Mutating a minibinder against a chitin-binding type-2 domain-containing protein

The target was a chitin-binding type-2 domain-containing protein: MRSFNLFAVLSYSVLAVAFTCPKEDIMRTKCMGPKDCLYPNPDNCETFIHCEVNADGVSGRPTVKKCPADLLWNDEKKWCDWPRYSTCPPCSAE

The starting design was an 82-residue minibinder: SEEGFAEAKRRLDEGASYDEVLDIIERALSPRDARLLRRIRRKISSRRMLRKLVEILIYLMELNFGDDDYYEALERFEREIQ

The predicted pose of the binder on its target:
């Protein structure tokens, strides 16, 4: 086991979210606006990824967040929306 | 207003009814959006749809959306319940 440490961080919380927050977006916007640093979750259209800026000011910590009211992510509008308006269909091309 | 939405969120967390929370939100919205919200509320017949309406409005407040976004979201809600 490492000294104090890093092993516990690696095992369980970060690995549940495989998304890497784009540093370019974080540096440009600092995630200050209501529609900044929000991304689709290709695994679940009822969720989206919100990146929070780390203390270094250039990297981010991704969190998967659930849309309210069973809505789906609309990446064009950067908000949760009804299925007919959503840009994240249940059947992604991946 | 932001103060009105913060009160609505607090009452929701304290277990107030969806109707009480919506009354507070209606007072915090612009006159245009409040009229639309009242029209929508008259059309809702289920607690499930009331919950969804509250959740959407609080979500918009928490992400600091503007008045035109509230109006668009309410219009979309009304279309879905018809």
């Amino acid at each position: 086991m490492r000294s104090f440490n890093l092993f516990a961080v690696l095992s369980y919380s970060v690995l549940a979210v495989a998304f890497t927050c784009p540093k370019e977006d974080i540096m440009r916007t600092k995630c200050m606006g209501p529609k900044d640093c929000l991304y689709p979750n290709p695994d679940n259209c009822e969720t989206f990824i919100h990146c929070e800026v780390n203390a270094d000011g250039v990297s981010g910590r991704p969190t998967v967040k659930k849309c309210p009211a069973d809505l789906l992510w609309n990446d064009e509008k950067k908000w949760c929306d009804w299925p007919r308006y959503s840009t994240c269909p249940p059947c992604s091309a991946e | 207003s932001e103060e009105g939405f913060a009160e609505a969120k607090r009452r929701l967390d304290e277990g107030a009814s969806y109707d009480e929370v919506l009354d507070i939100i209606e007072r915090a919205l612009s006159p245009r959006d409040a009229r639309l919200l009242r029209r929508i509320r008259r059309k809702i017949s289920s607690r499930r749809m009331l919950r969804k309406l509250v959740e959407i409005l609080i979500y918009l407040m928490e992400l600091n959306f503007g008045d035109d976004d509230y109006y668009e979201a309410l219009e979309r809600f009304e279309r879905e319940i018809q």

All structures and outcomes here were computed, and none was measured in an experiment.

The first mutant of the binder was Leu60Phe + Phe77Leu. Leu60, in helix 4, lay against target Trp79, and Phe77, in helix 5, against target Trp82. The pair was predicted to weaken binding, so the starting design remained the parent, the best design so far. Both new side chains kept their partners and binder Ile56 also reached target Trp82, so the contacts did not explain the loss.

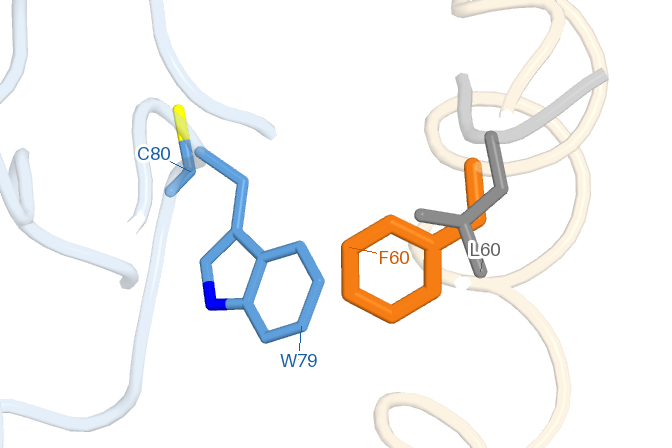
Leu60Phe, with the old side chain in gray, the new one in orange and target Trp79 and Cys80 in blue. Here and below, any dashes link polar atoms that lie close in one sampled model; only those that persist from model to model count as bonds in the text.

Phe65Arg replaced a loop residue that rested on target Lys35 and Trp79. This mutant was predicted to bind more tightly and became the parent. Arg65 still lay against Trp79 and added hydrogen bonds to the backbone of target Lys77 and Lys78. Arginine probably suited the site because it can cover a ring while donating hydrogen bonds, which a phenylalanine side chain cannot supply.

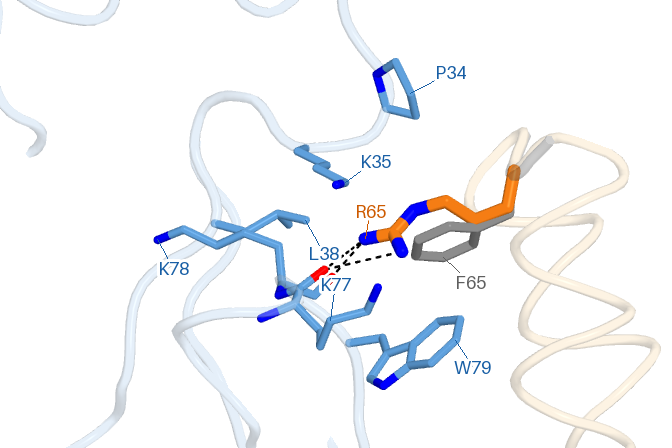
Phe65Arg near target Lys35, Lys77, Lys78 and Trp79, with the old binder overlaid on the new pose.

Lys52Ile + Arg76Ile altered a helix 4 lysine touching target Ala69 and a helix 5 arginine that contacted target Tyr85 and formed a salt bridge with target Asp81. Predicted binding was reduced. Ile52 still touched Ala69, while Ile76 turned to target Trp79 and Trp82. The new hydrophobic contacts apparently did not repay the lost salt bridge, although either mutation could have contributed.

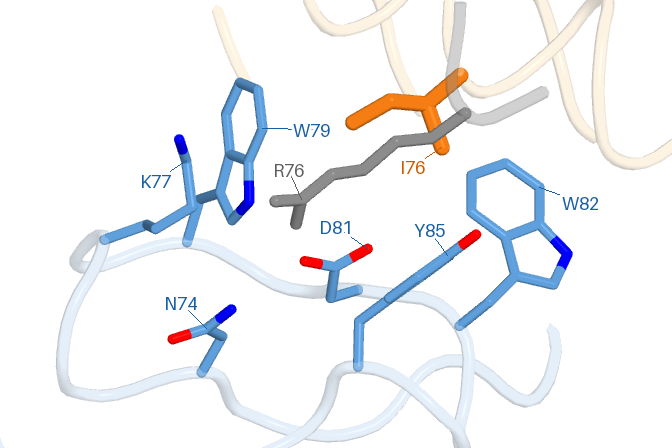
Arg76Ile among target Trp79, Asp81, Trp82 and Tyr85.

Ile56Val + Tyr59Asp changed two helix 4 residues. Ile56 touched target Ala69 and Leu71, while Tyr59 sat against target Phe48, Pro68 and Cys80 and hydrogen-bonded to the Cys80 backbone. Predicted binding was much weaker. Val56 only grazed Leu71, and Asp59 kept Pro68 alone. Shortening both side chains and placing a charge on a nonpolar patch probably sacrificed hydrophobic packing.

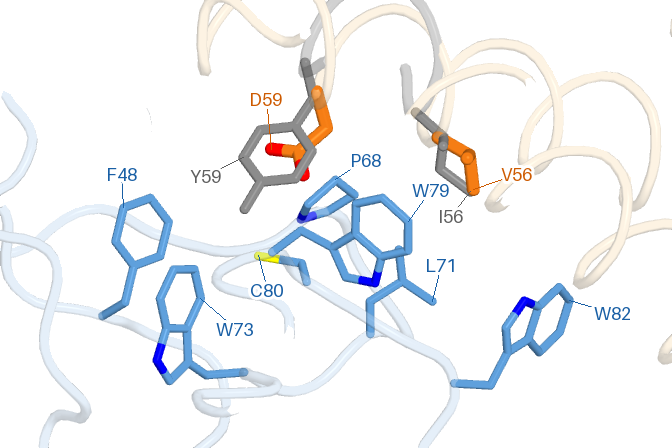
Ile56Val + Tyr59Asp with target Phe48, Pro68, Leu71 and Cys80.

Arg76Ser changed only the arginine that met target Asp81 and Tyr85. It was predicted to weaken binding greatly. Ser76 made a hydrogen bond to target Trp82 but lost the salt bridge and the packing on both former partners. This single mutation suggested that the position needed arginine's reach, its positive charge, or both.

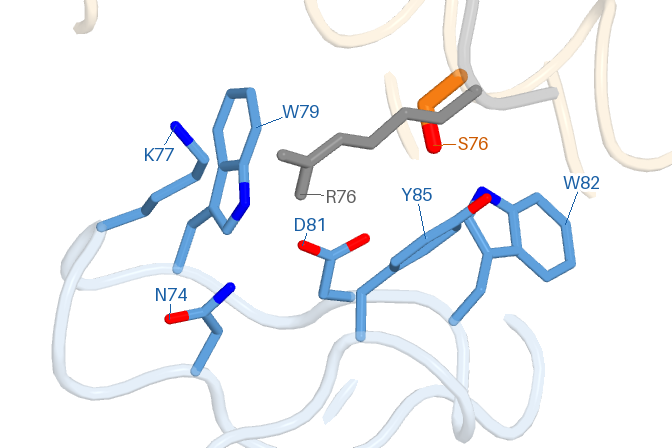
Arg76Ser beside target Asp81, Trp82 and Tyr85.

Glu55Ile + Arg65Ile replaced two residues that hydrogen-bonded to the target backbone, Glu55 of helix 4 at Ala69 and Arg65 at Lys77 and Lys78. The mutant was predicted to bind far more weakly. Ile55 leaned on target Pro68 and Ile65 on target Trp79, but the hydrogen bonds were gone, and a new salt bridge from binder Asp69 to target Lys35 did not compensate. Given its earlier benefit, losing Arg65 likely caused part of the decline.

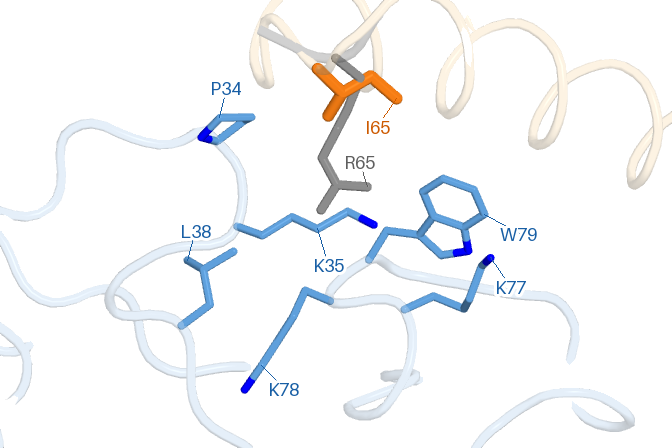
Arg65Ile near target Lys35, Lys77, Lys78 and Trp79.

Leu60Met + Arg79Tyr changed the leucine on target Trp79 and a helix 5 arginine close to the likewise positive target Arg84. Predicted binding was essentially unchanged, and the parent was retained. Met60 kept the tryptophan contact and Tyr79 settled against Arg84, while binder Ala73 lost touch with target Trp79. Any relief of charge repulsion was presumably small or offset.

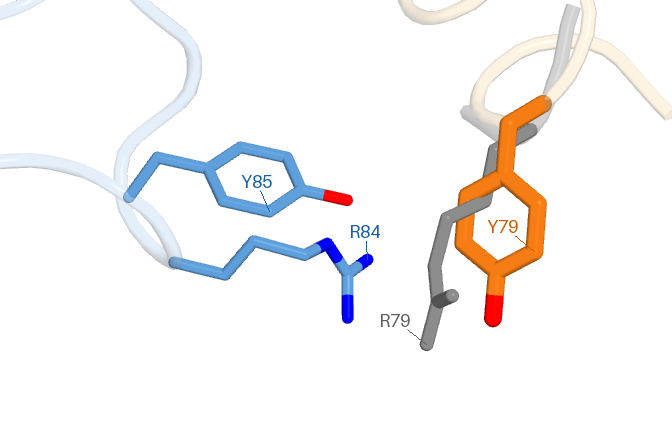
Arg79Tyr with target Arg84 and Tyr85.

Arg79Ala removed the same positive charge near target Arg84, with no accompanying mutation. The mutant was predicted to bind about as tightly as the parent and was not kept. Ala79 scarcely reached Arg84, which suggested that the neighboring like charges had cost little.

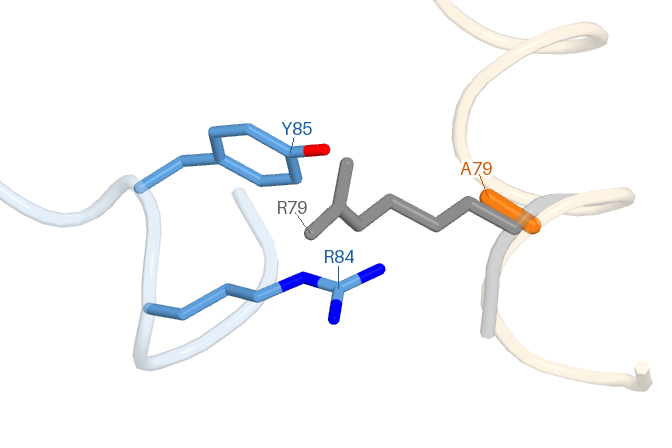
Arg79Ala with target Arg84 and Tyr85.

Tyr59Trp enlarged the ring that lay on target Phe48, Pro68 and Cys80. Predicted binding stayed about the same, so tyrosine remained. Trp59 kept those partners and added target Trp79, but lost the hydrogen bond to the Cys80 backbone. Broader packing may have balanced the missing bond.

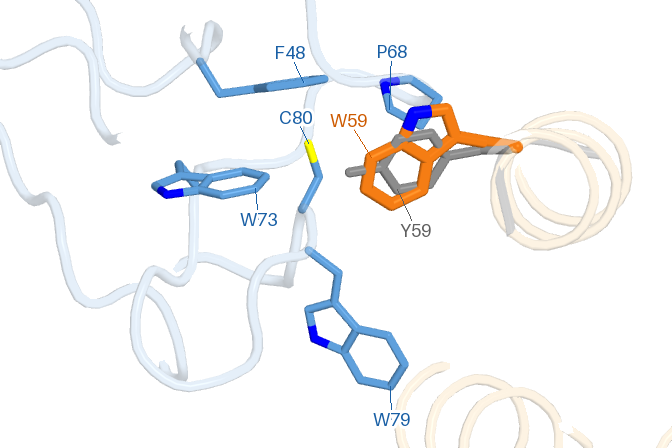
Tyr59Trp among target Phe48, Pro68, Trp79 and Cys80.

Tyr59His + Asn64Gly put a smaller ring at that site and removed a loop side chain that only brushed target Pro34. Predicted binding was improved, and this mutant became the parent. His59 preserved the tyrosine's packing partners and backbone hydrogen bond, Gly64 stayed at the margin, and binder Leu63 gained contact with target Trp79. Binder Ile56 and Ala73 lost their contacts with target Ala69 and Trp79, respectively. A compact ring or a more flexible loop may have let the binder settle differently, but neither mutation was tested alone.

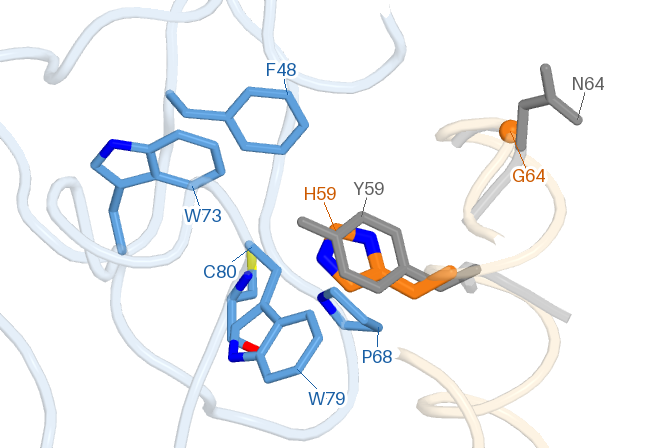
Tyr59His + Asn64Gly with target Phe48, Pro68, Trp79 and Cys80.

Glu55Asp + Arg79Ala shortened the glutamate bonded to the backbone of target Ala69 and an arginine that now only grazed target Tyr85. Predicted binding was about unchanged, and neither mutation was carried forward. Asp55 lost the hydrogen bond and hardly touched target Pro68, while Ala79 skimmed target Arg84. The bond to Ala69 therefore appeared dispensable.

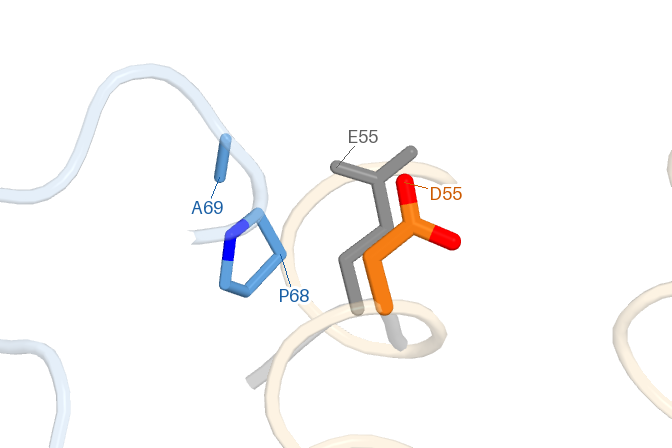
Glu55Asp beside target Pro68 and Ala69.

Glu55Leu + Arg76Tyr replaced that glutamate and the arginine that paired with target Asp81 and lay against target Trp82 and Tyr85. Predicted binding was sharply reduced. Leu55 made only glancing contact with target Pro68 and Ala69. Tyr76 still touched Asp81, but lost the salt bridge and both aromatic partners. As with Arg76Ser, removing the arginine was a likely cause, though the leucine may have added to it.

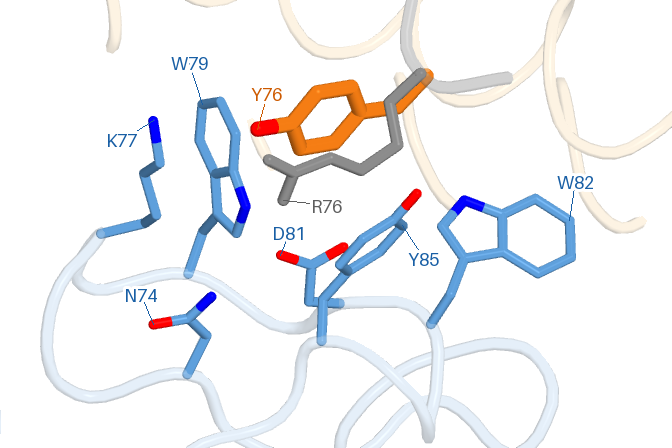
Arg76Tyr among target Asp81, Trp82 and Tyr85.

Lys9Arg + Leu37Phe changed residues in helices 1 and 3 that had no lasting contact with the target. Predicted binding was similar to the parent's. The replacements also stayed off the interface, which probably explained the result, and they were not kept.

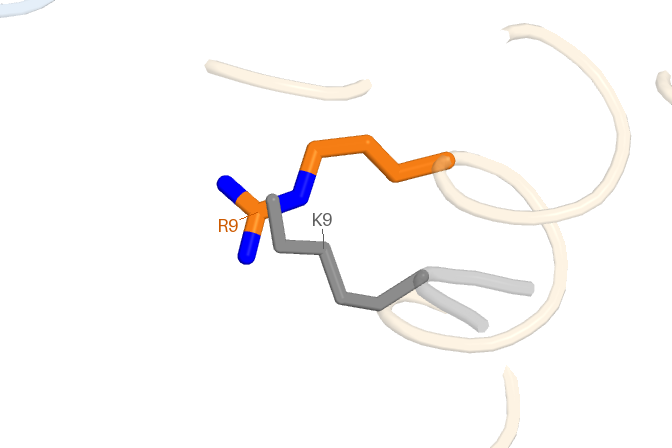
Lys9Arg, with the old binder overlaid on the new pose and no target residue close enough to draw.

Glu7Arg + Arg51Lys reversed a charge in helix 1 and conserved one in helix 4, at positions without a steady target partner. Predicted binding was essentially unchanged, and the parent stood. Neither new residue engaged the target, so even the reversed charge seemed to matter little.

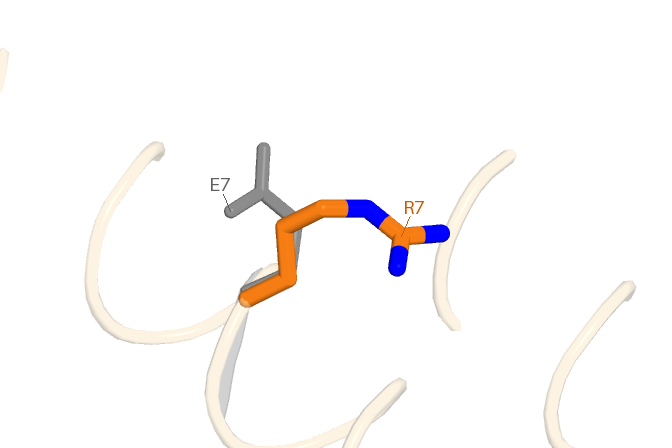
Glu7Arg, with no target residue near enough to show.

Ser45Arg lengthened a loop residue that made no consistent target contact. The mutant was predicted to bind much like the parent and was set aside. Arg45 found no partner either, suggesting that added positive charge was not useful in itself.

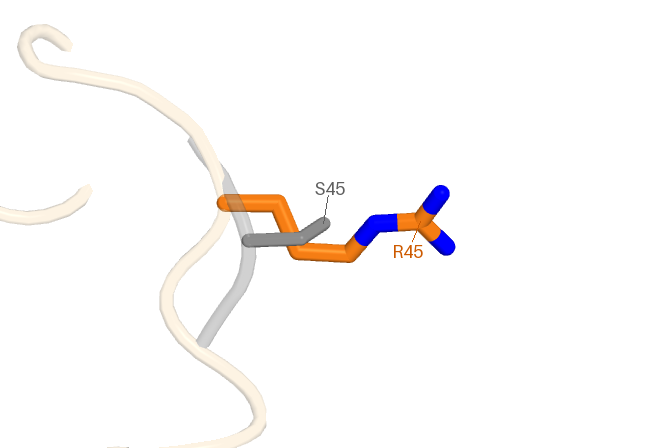
Ser45Arg, with no target residue within drawing range.

Ala6Leu + Glu7Arg altered adjacent helix 1 residues outside the interface. Predicted binding held about level, so the parent was retained. Neither replacement made stable contact with the target. A salt bridge appeared between binder Lys52 and target Asp70, evidently with little net effect.

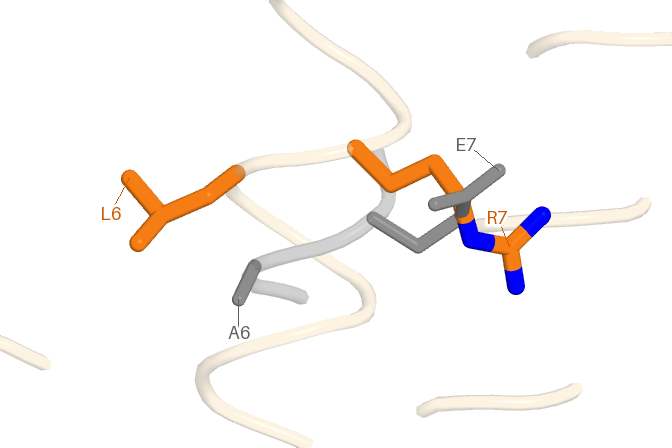
Ala6Leu + Glu7Arg, with the old binder overlaid on the new pose and no target residue close enough to draw.

Glu55Asp, on its own, shortened the side chain that reached the backbone of target Ala69. Predicted binding was again about unchanged, and glutamate stayed. Asp55 lost the hydrogen bond and just brushed target Pro68, supporting the inference that this bond contributed little.

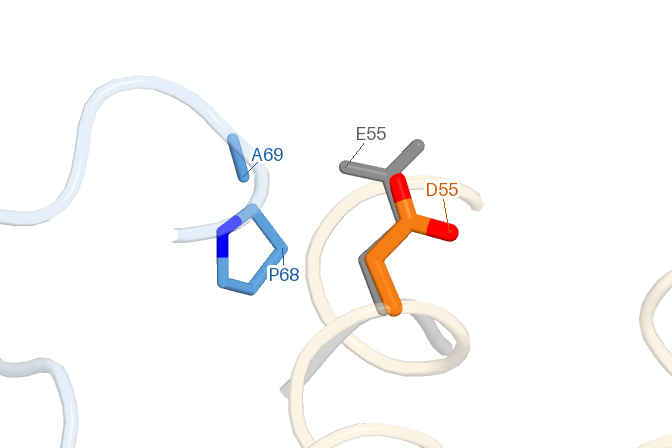
Glu55Asp with target Pro68 and Ala69.

The best design carried Tyr59His + Asn64Gly + Phe65Arg. It had a confidently modelled interface and was predicted to bind far more tightly than the starting design. Its sequence was: SEEGFAEAKRRLDEGASYDEVLDIIERALSPRDARLLRRIRRKISSRRMLRKLVEILIHLMELGRGDDDYYEALERFEREIQ

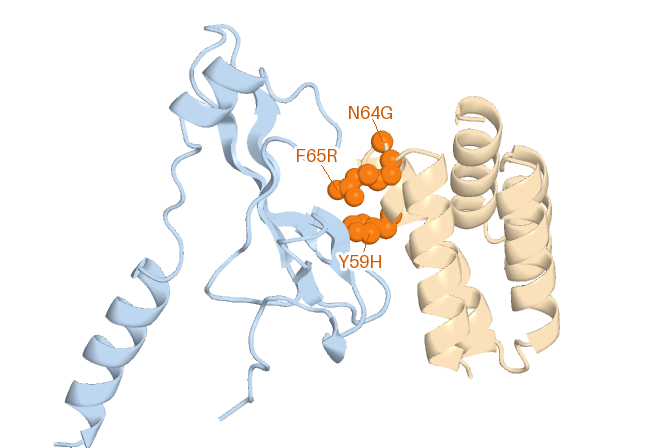
The final complex, with the target in pale blue, the binder in pale orange and side chains that differ from the start as orange spheres.

The predictions favored a binder that covered the target's nonpolar surface with helices 4 and 5. Binder Ile56, Leu60, Leu63 and Phe77 together met target Leu38, Phe48, Leu71, Trp79 and Trp82. At binder position 59, a ring against target Phe48, Pro68 and Cys80 was preferred, and histidine, bonded to the Cys80 backbone and accompanied by binder Gly64, fared best. The clearest single-residue evidence was for two binder arginines: Arg65 bonding to the backbone of target Lys77 and Lys78, and Arg76 pairing with target Asp81 beside target Trp82 and Tyr85. Binder Glu72 and Glu80 formed salt bridges with target Lys77 and Arg84, respectively, but were never varied.

The predictions disfavored replacing either key arginine, shrinking binder position 56 while making 59 acidic, and swapping the leucine and phenylalanine at 60 and 77. Binder position 55 tolerated aspartate, while hydrophobic residues there were tried only alongside the loss of a key arginine. Mutations at binder position 79 or away from the interface brought no predicted gain.